# Designing a minibinder for a bacterial glutaredoxin

The target is a bacterial glutaredoxin: MSEDARIVVYVTDYCPYCVMAKRLLDARTIPYRVVEIQDDETRQNIVEQTGWRTVPVILLDDELIGGYMELASLDQSGELKKRLESA

The starting binder is: SRRELFRALAEIARFALRLAGMEEQAEEMAEMMAGGMLSLEDKLEVLKEMYDYFERQPDSEDRRRLLGELAVSIAQLKRLIAEEEEDD

None of these binders has been made or tested, so every structure and every effect on binding is a prediction.

## Q25->F and R56->Y

What happens when two polar binder residues become aromatic? Q25, in helix 2, lies against target Y17 and T54 and hydrogen-bonds to Y17 through its backbone, while R56, in helix 3, only grazes target D13. By the model, the variant is far less likely to bind, and the parent sequence stays. It has no reliable placement on the target, so neither new contacts nor a cause can be read from it.

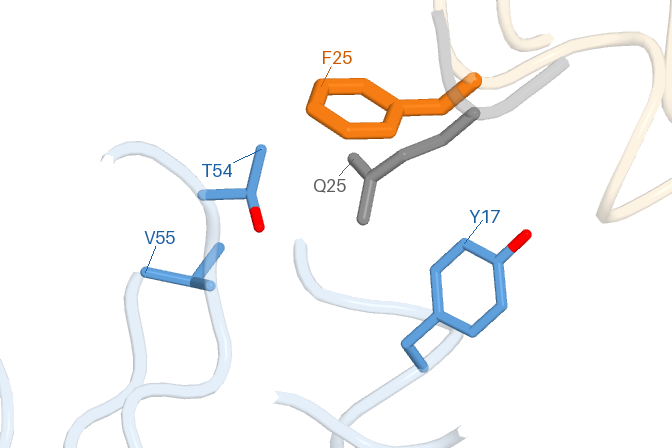
Q25->F is laid onto the parent's pose near target Y17, T54 and V55, with the old side chain gray, the new one orange and target residues blue. Only one of the repeated predictions is pictured each time, with dashes for its possible hydrogen bonds; the description keeps to bonds found in a majority of the models.

## E28->P and E45->K

Can the binder trade two glutamates for proline and lysine? E28, in helix 2, hydrogen-bonds to target Y17 and rests on Y17 and M69; E45, in helix 3, lies against target R23. Predicted binding becomes far less likely, and both substitutions are dropped. P28 hardly reaches Y17, and K45 leaves R23, only brushing target V19. Proline may strain the helix and lysine may be repelled by the arginine, but this round cannot separate those effects.

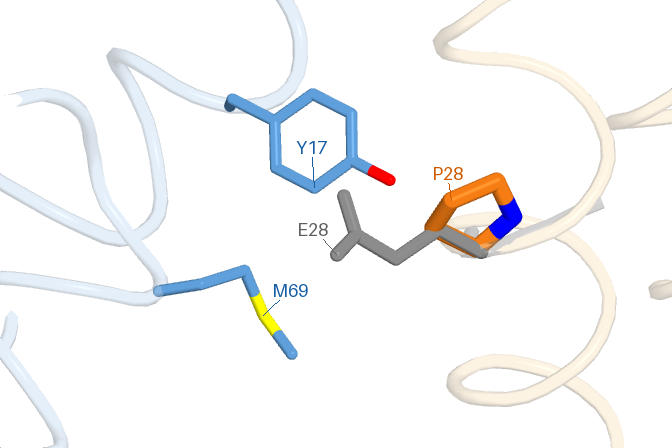
E28->P is shown with target Y17 and M69.

## L38->V and R56->I

How do beta-branched side chains fare at these positions? Binder L38 sits in a loop against target M20, and R56 is at the fringe of target D13. The model finds the variant less likely to bind, so the parent sequence stands. V38 still meets M20, and I56 has no lasting contact. Such small contact changes do not explain the loss.

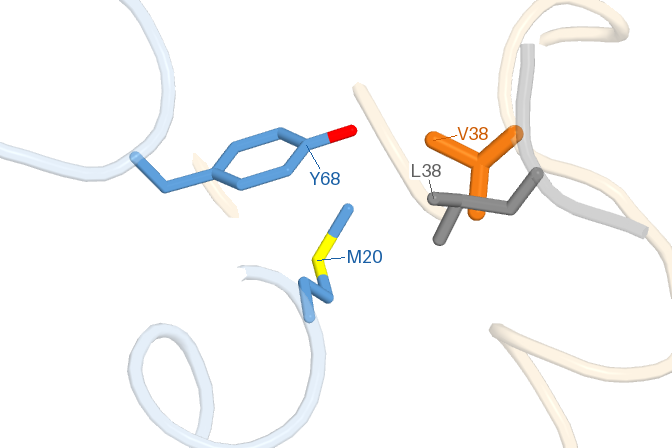
L38->V is shown with target M20 and Y68.

## E49->H

What does histidine do in place of glutamate in helix 3? Binder E49 hydrogen-bonds to the backbone of target C15 and lies against C15, P16 and V19. The variant is more likely to bind, by the model, and becomes the parent sequence. H49 keeps all of this and also reaches target Y14, while binder V46 gains contact with V19. A compact ring that can be neutral probably suits this largely nonpolar patch better than a carboxylate, while still offering a hydrogen bond.

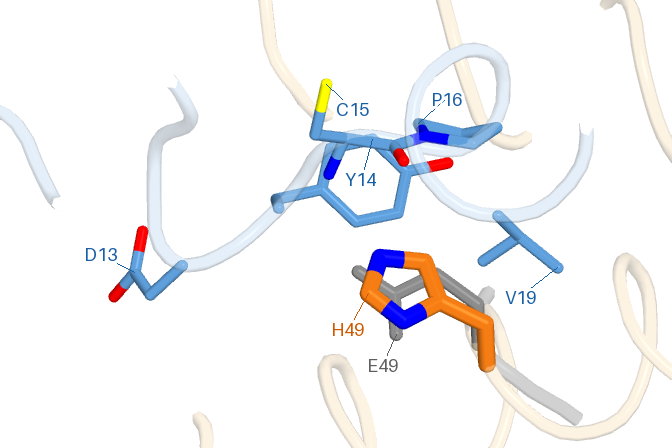
E49->H is shown with target D13, Y14, C15, P16 and V19.

## L17->F and E28->D

What comes of enlarging one side chain and shortening another? Binder L17, in helix 1, covers target Y14 and P16, and E28 hydrogen-bonds to target Y17. The computed likelihood of binding is about the same, and neither substitution is kept. F17 extends to Y17, but D28 loses its hydrogen bond and binder M32 loses target Y68. Gains and losses may cancel.

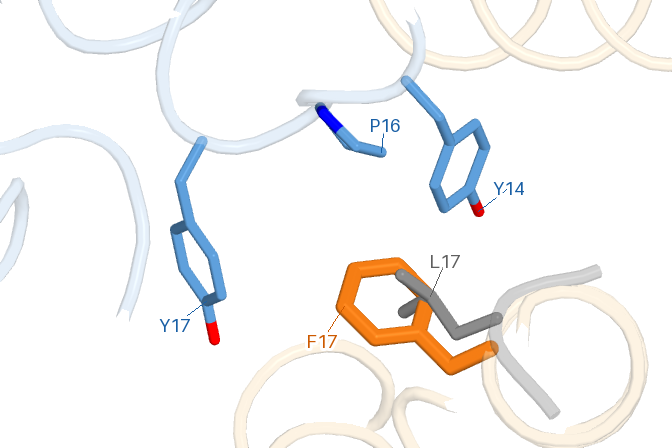
L17->F is shown with target Y14, P16 and Y17.

## A10->G

Does removing a methyl group from helix 1 matter? Binder A10 has no consistent contact with the target. The model sees essentially no change, and alanine stays. G10 is likewise out of contact, which probably explains the indifference.

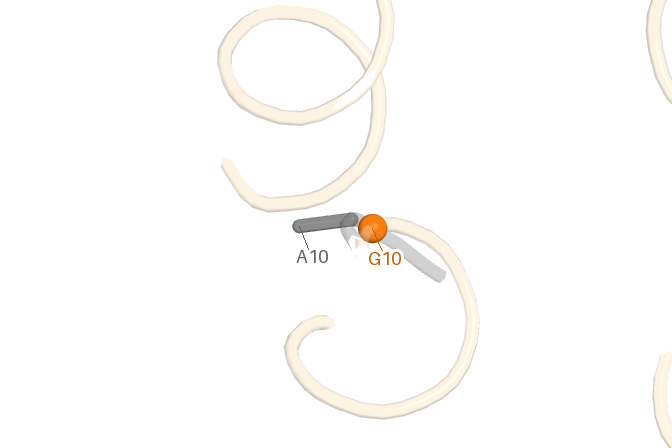
A10->G is shown, with no target residue near enough to draw.

## F54->L

Can leucine stand in for a ring in helix 3? Binder F54 rests against target Y14. The variant is about as likely to bind, by the model, and the parent sequence is retained. L54 no longer holds the contact, which suggests it is dispensable while other binder residues surround Y14.

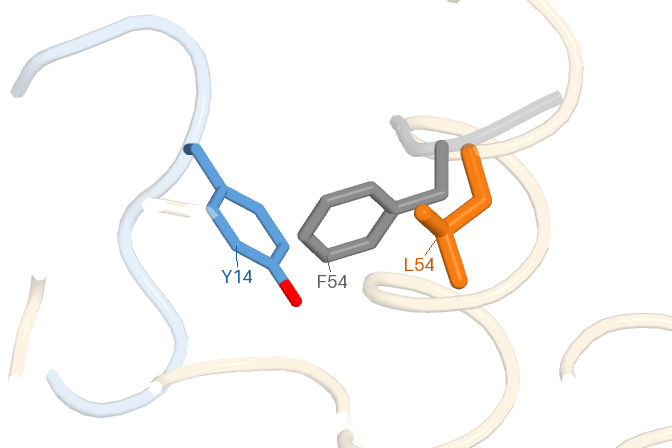
F54->L is shown with target Y14.

## L17->M and L38->M

What if two leucines become methionines? Binder L17 lies on target Y14 and P16, and L38 on target M20. In the model, binding becomes more likely, and both substitutions enter the parent sequence. Each methionine keeps its predecessor's partners, while target M20 gains binder D42 and loses binder M29 and M32. Flexible, unbranched chains may fit these surfaces more easily, though the gain cannot be assigned to either alone.

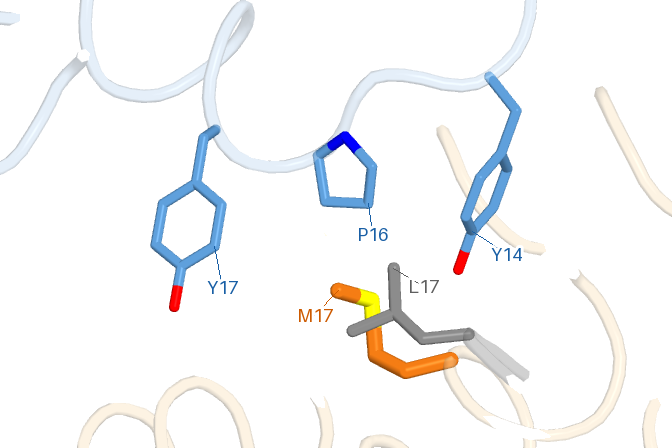
L17->M is shown with target Y14, P16 and Y17.

## S73->A

Does a substitution in helix 4 affect the interface? Binder S73 makes no regular contact with the target. Predicted binding is about as likely as before, so serine remains. A73 also stays clear of the target. Binder D42 loses some packing against target R23, apparently at little cost.

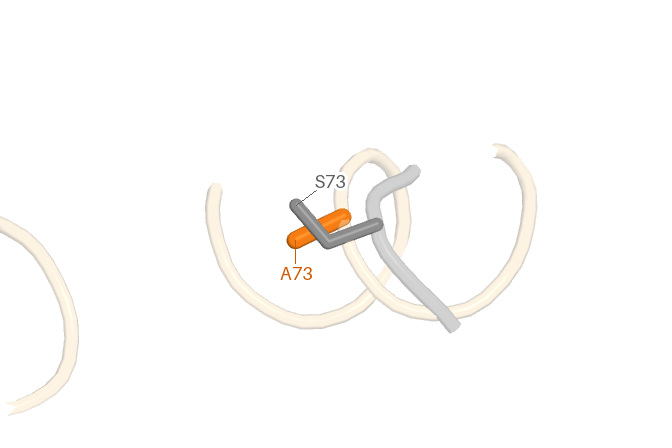
S73->A is shown, with no target residue near enough to draw.

## D42->Q

What follows when a neutral amide replaces an acid in helix 3? Binder D42 forms a salt bridge with target R23 and lies against R23 and M20. This single substitution leaves the design far less likely to bind, by the model, and is discarded. Q42 still touches R23, but the salt bridge is gone and the binder shifts, with its M32 moving from target Y17 to M20. The charge pair probably anchors the binder's position.

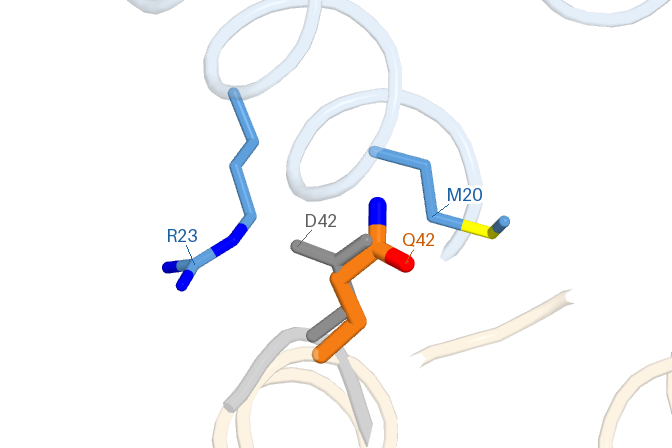
D42->Q is shown with target M20 and R23.

## E45->Q and Y53->L

How does helix 3 respond to losing a charge and a ring together? Binder E45 adjoins target R23, and Y53 lies across target D13 and Y14. The model rates binding far less likely, and the parent sequence is unchanged. Q45 still meets R23, but L53 reaches only Y14. Elsewhere some contacts form and others lapse, including binder H49's with Y14. Weaker attraction to R23, thinner cover around Y14, or both could be responsible.

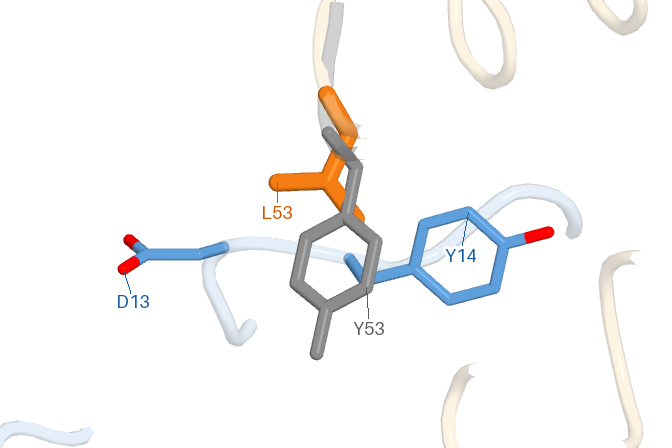
Y53->L is shown with target D13 and Y14.

## M38->G

What happens with no side chain at this loop position? Binder M38 leans on target M20. The modelled likelihood of binding hardly moves, and methionine is kept. G38 only skims M20, so this packing seems to contribute little, or glycine's freedom in a loop may compensate.

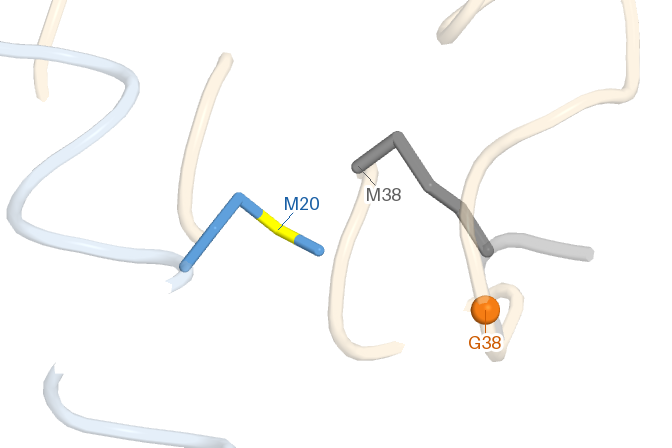
M38->G is shown with target M20.

## A16->S

What does an added hydroxyl do in helix 1? Binder A16 only just reaches target Y14. By the model, the serine variant is more likely to bind, and it becomes the parent sequence. S16 hydrogen-bonds to Y14 through both side chain and backbone, and the backbone of binder M17 joins in. Binder Q25 also gains target T54, while M32 loses target Y17. The small polar group probably helps secure the tyrosine against helix 1.

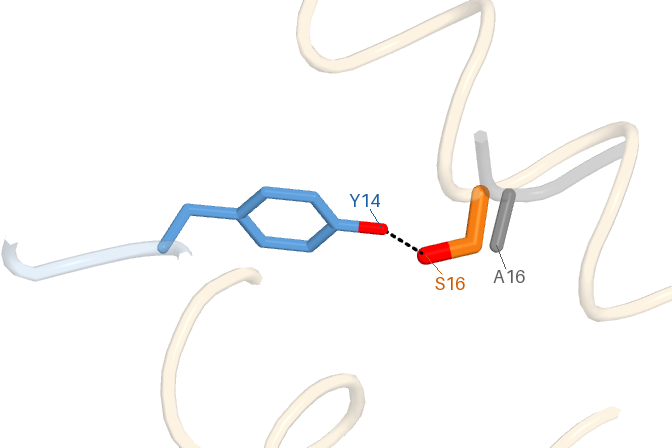
A16->S is shown with target Y14.

## E28->F and H49->Y

How do larger rings behave at these two interface positions? Binder E28 hydrogen-bonds to target Y17 and touches M69; H49 bonds to the backbone of target C15 and covers C15, P16 and V19. The pair is far less likely to bind in the model and is not adopted. F28 keeps its neighbors without the hydrogen bond, and Y49 adds target Y14 and a bond to the D13 backbone. However, binder S16 and M17 lose their backbone bonds to Y14. The added bulk may disturb that arrangement, although either substitution could be the cause.

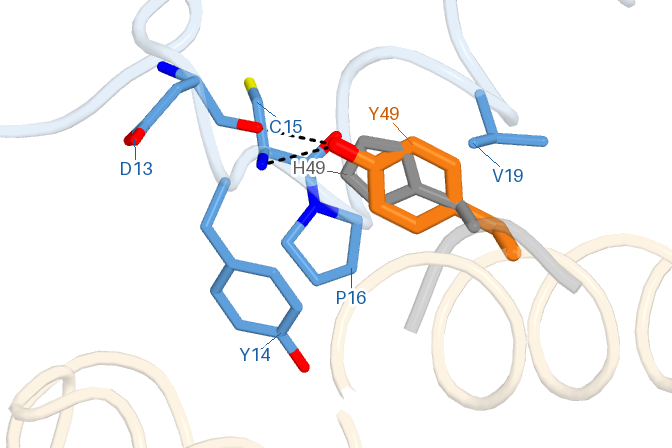
H49->Y is shown with target D13, Y14, C15, P16 and V19.

## S16->T and M38->I

What do threonine and isoleucine bring here? Binder S16 hydrogen-bonds to target Y14, and M38 touches target M20. The model judges the variant less likely to bind, so neither carries forward. I38 still meets M20, and binder M29 and M32 gain contacts, but T16 scarcely touches Y14 and binder M17 loses its bond to it. Threonine's extra methyl may spoil the geometry, though isoleucine could also contribute.

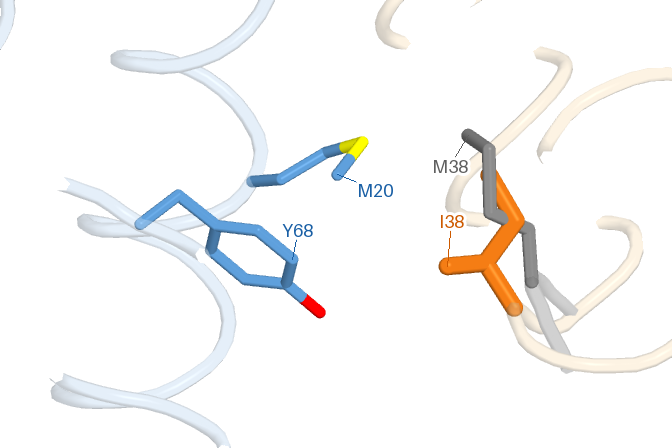
M38->I is shown with target M20 and Y68.

## H49->G

What happens when glycine takes the histidine's place? Binder H49 covers target C15, P16 and V19 and bonds to the C15 backbone. Binding is less likely, by the model, and histidine stays. G49 makes no sustained contact, so the loss probably reflects the missing packing and hydrogen bond, perhaps along with a looser helix.

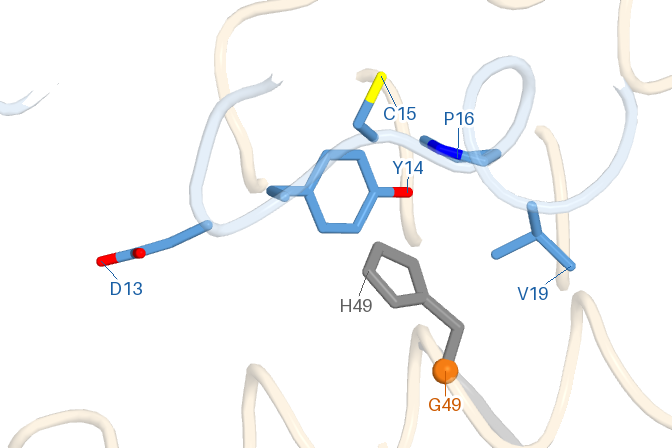
H49->G is shown with target D13, Y14, C15, P16 and V19.

## E41->Q and H49->N

How do two amides fare in helix 3? Binder E41 is at the edge of target R23, and H49 sits on target C15, P16 and V19. The variant is predicted to be far less likely to bind, leaving the parent sequence in place. Q41 now lies against R23. N49 bonds to the backbones of target D13 and C15 but packs only on V19. Hydrogen bonds may not replace the ring's packing, and removing an acid near R23 may also hurt.

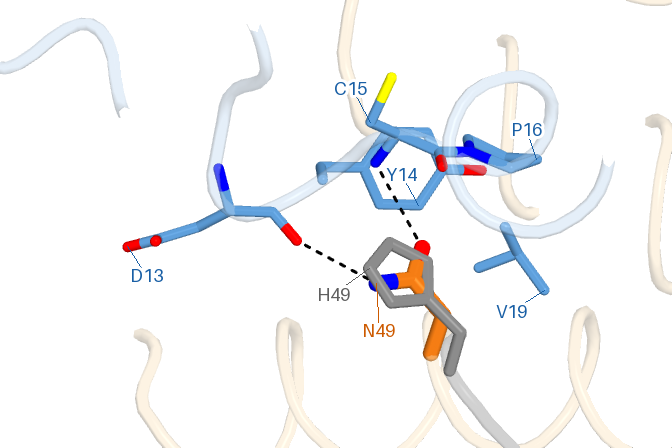
H49->N is shown with target D13, Y14, C15, P16 and V19.

## The resulting design

The best design carries A16->S, L17->M, L38->M and E49->H. By the model, it is far more likely to bind than the starting binder, and its interface is predicted with confidence.

Its sequence is: SRRELFRALAEIARFSMRLAGMEEQAEEMAEMMAGGMMSLEDKLEVLKHMYDYFERQPDSEDRRRLLGELAVSIAQLKRLIAEEEEDD

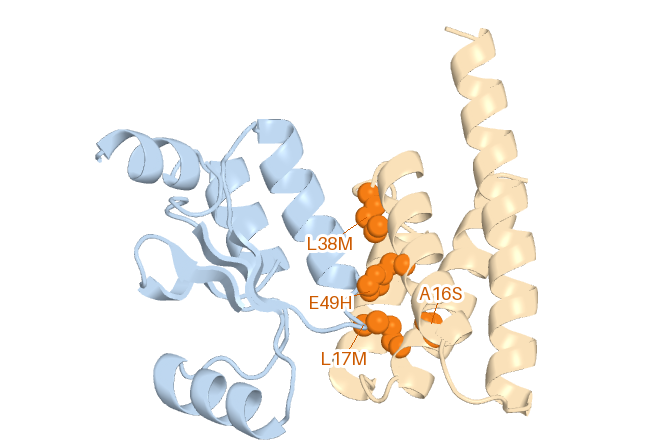
The whole final complex is shown with the target pale blue, the binder pale orange and side chains that differ from the start as orange spheres.

## What does this target want from a binder?

The predictions favor surrounding target Y14 and P16 with nonpolar side chains, here binder M17, A20, M22, M50 and Y53, with serine at binder position 16 hydrogen-bonding to Y14. At binder position 49 they favor histidine, which combines a bond to the target C15 backbone with packing on P16 and V19. At target R23 they favor an acid, most clearly binder D42, with E41 and E45 possibly helping. Binder Q25, E28 and M29 hold target Y17, though none was changed alone.

The clearest things to avoid, by the model, are neutralizing binder D42 and stripping the side chain from position 49. Proline at 28, lysine at 45, threonine at 16 and larger rings at 25 or 49 are suspect, but appear only in paired substitutions. Binder positions 10, 38, 54 and 73 each tolerate a smaller residue with little predicted effect.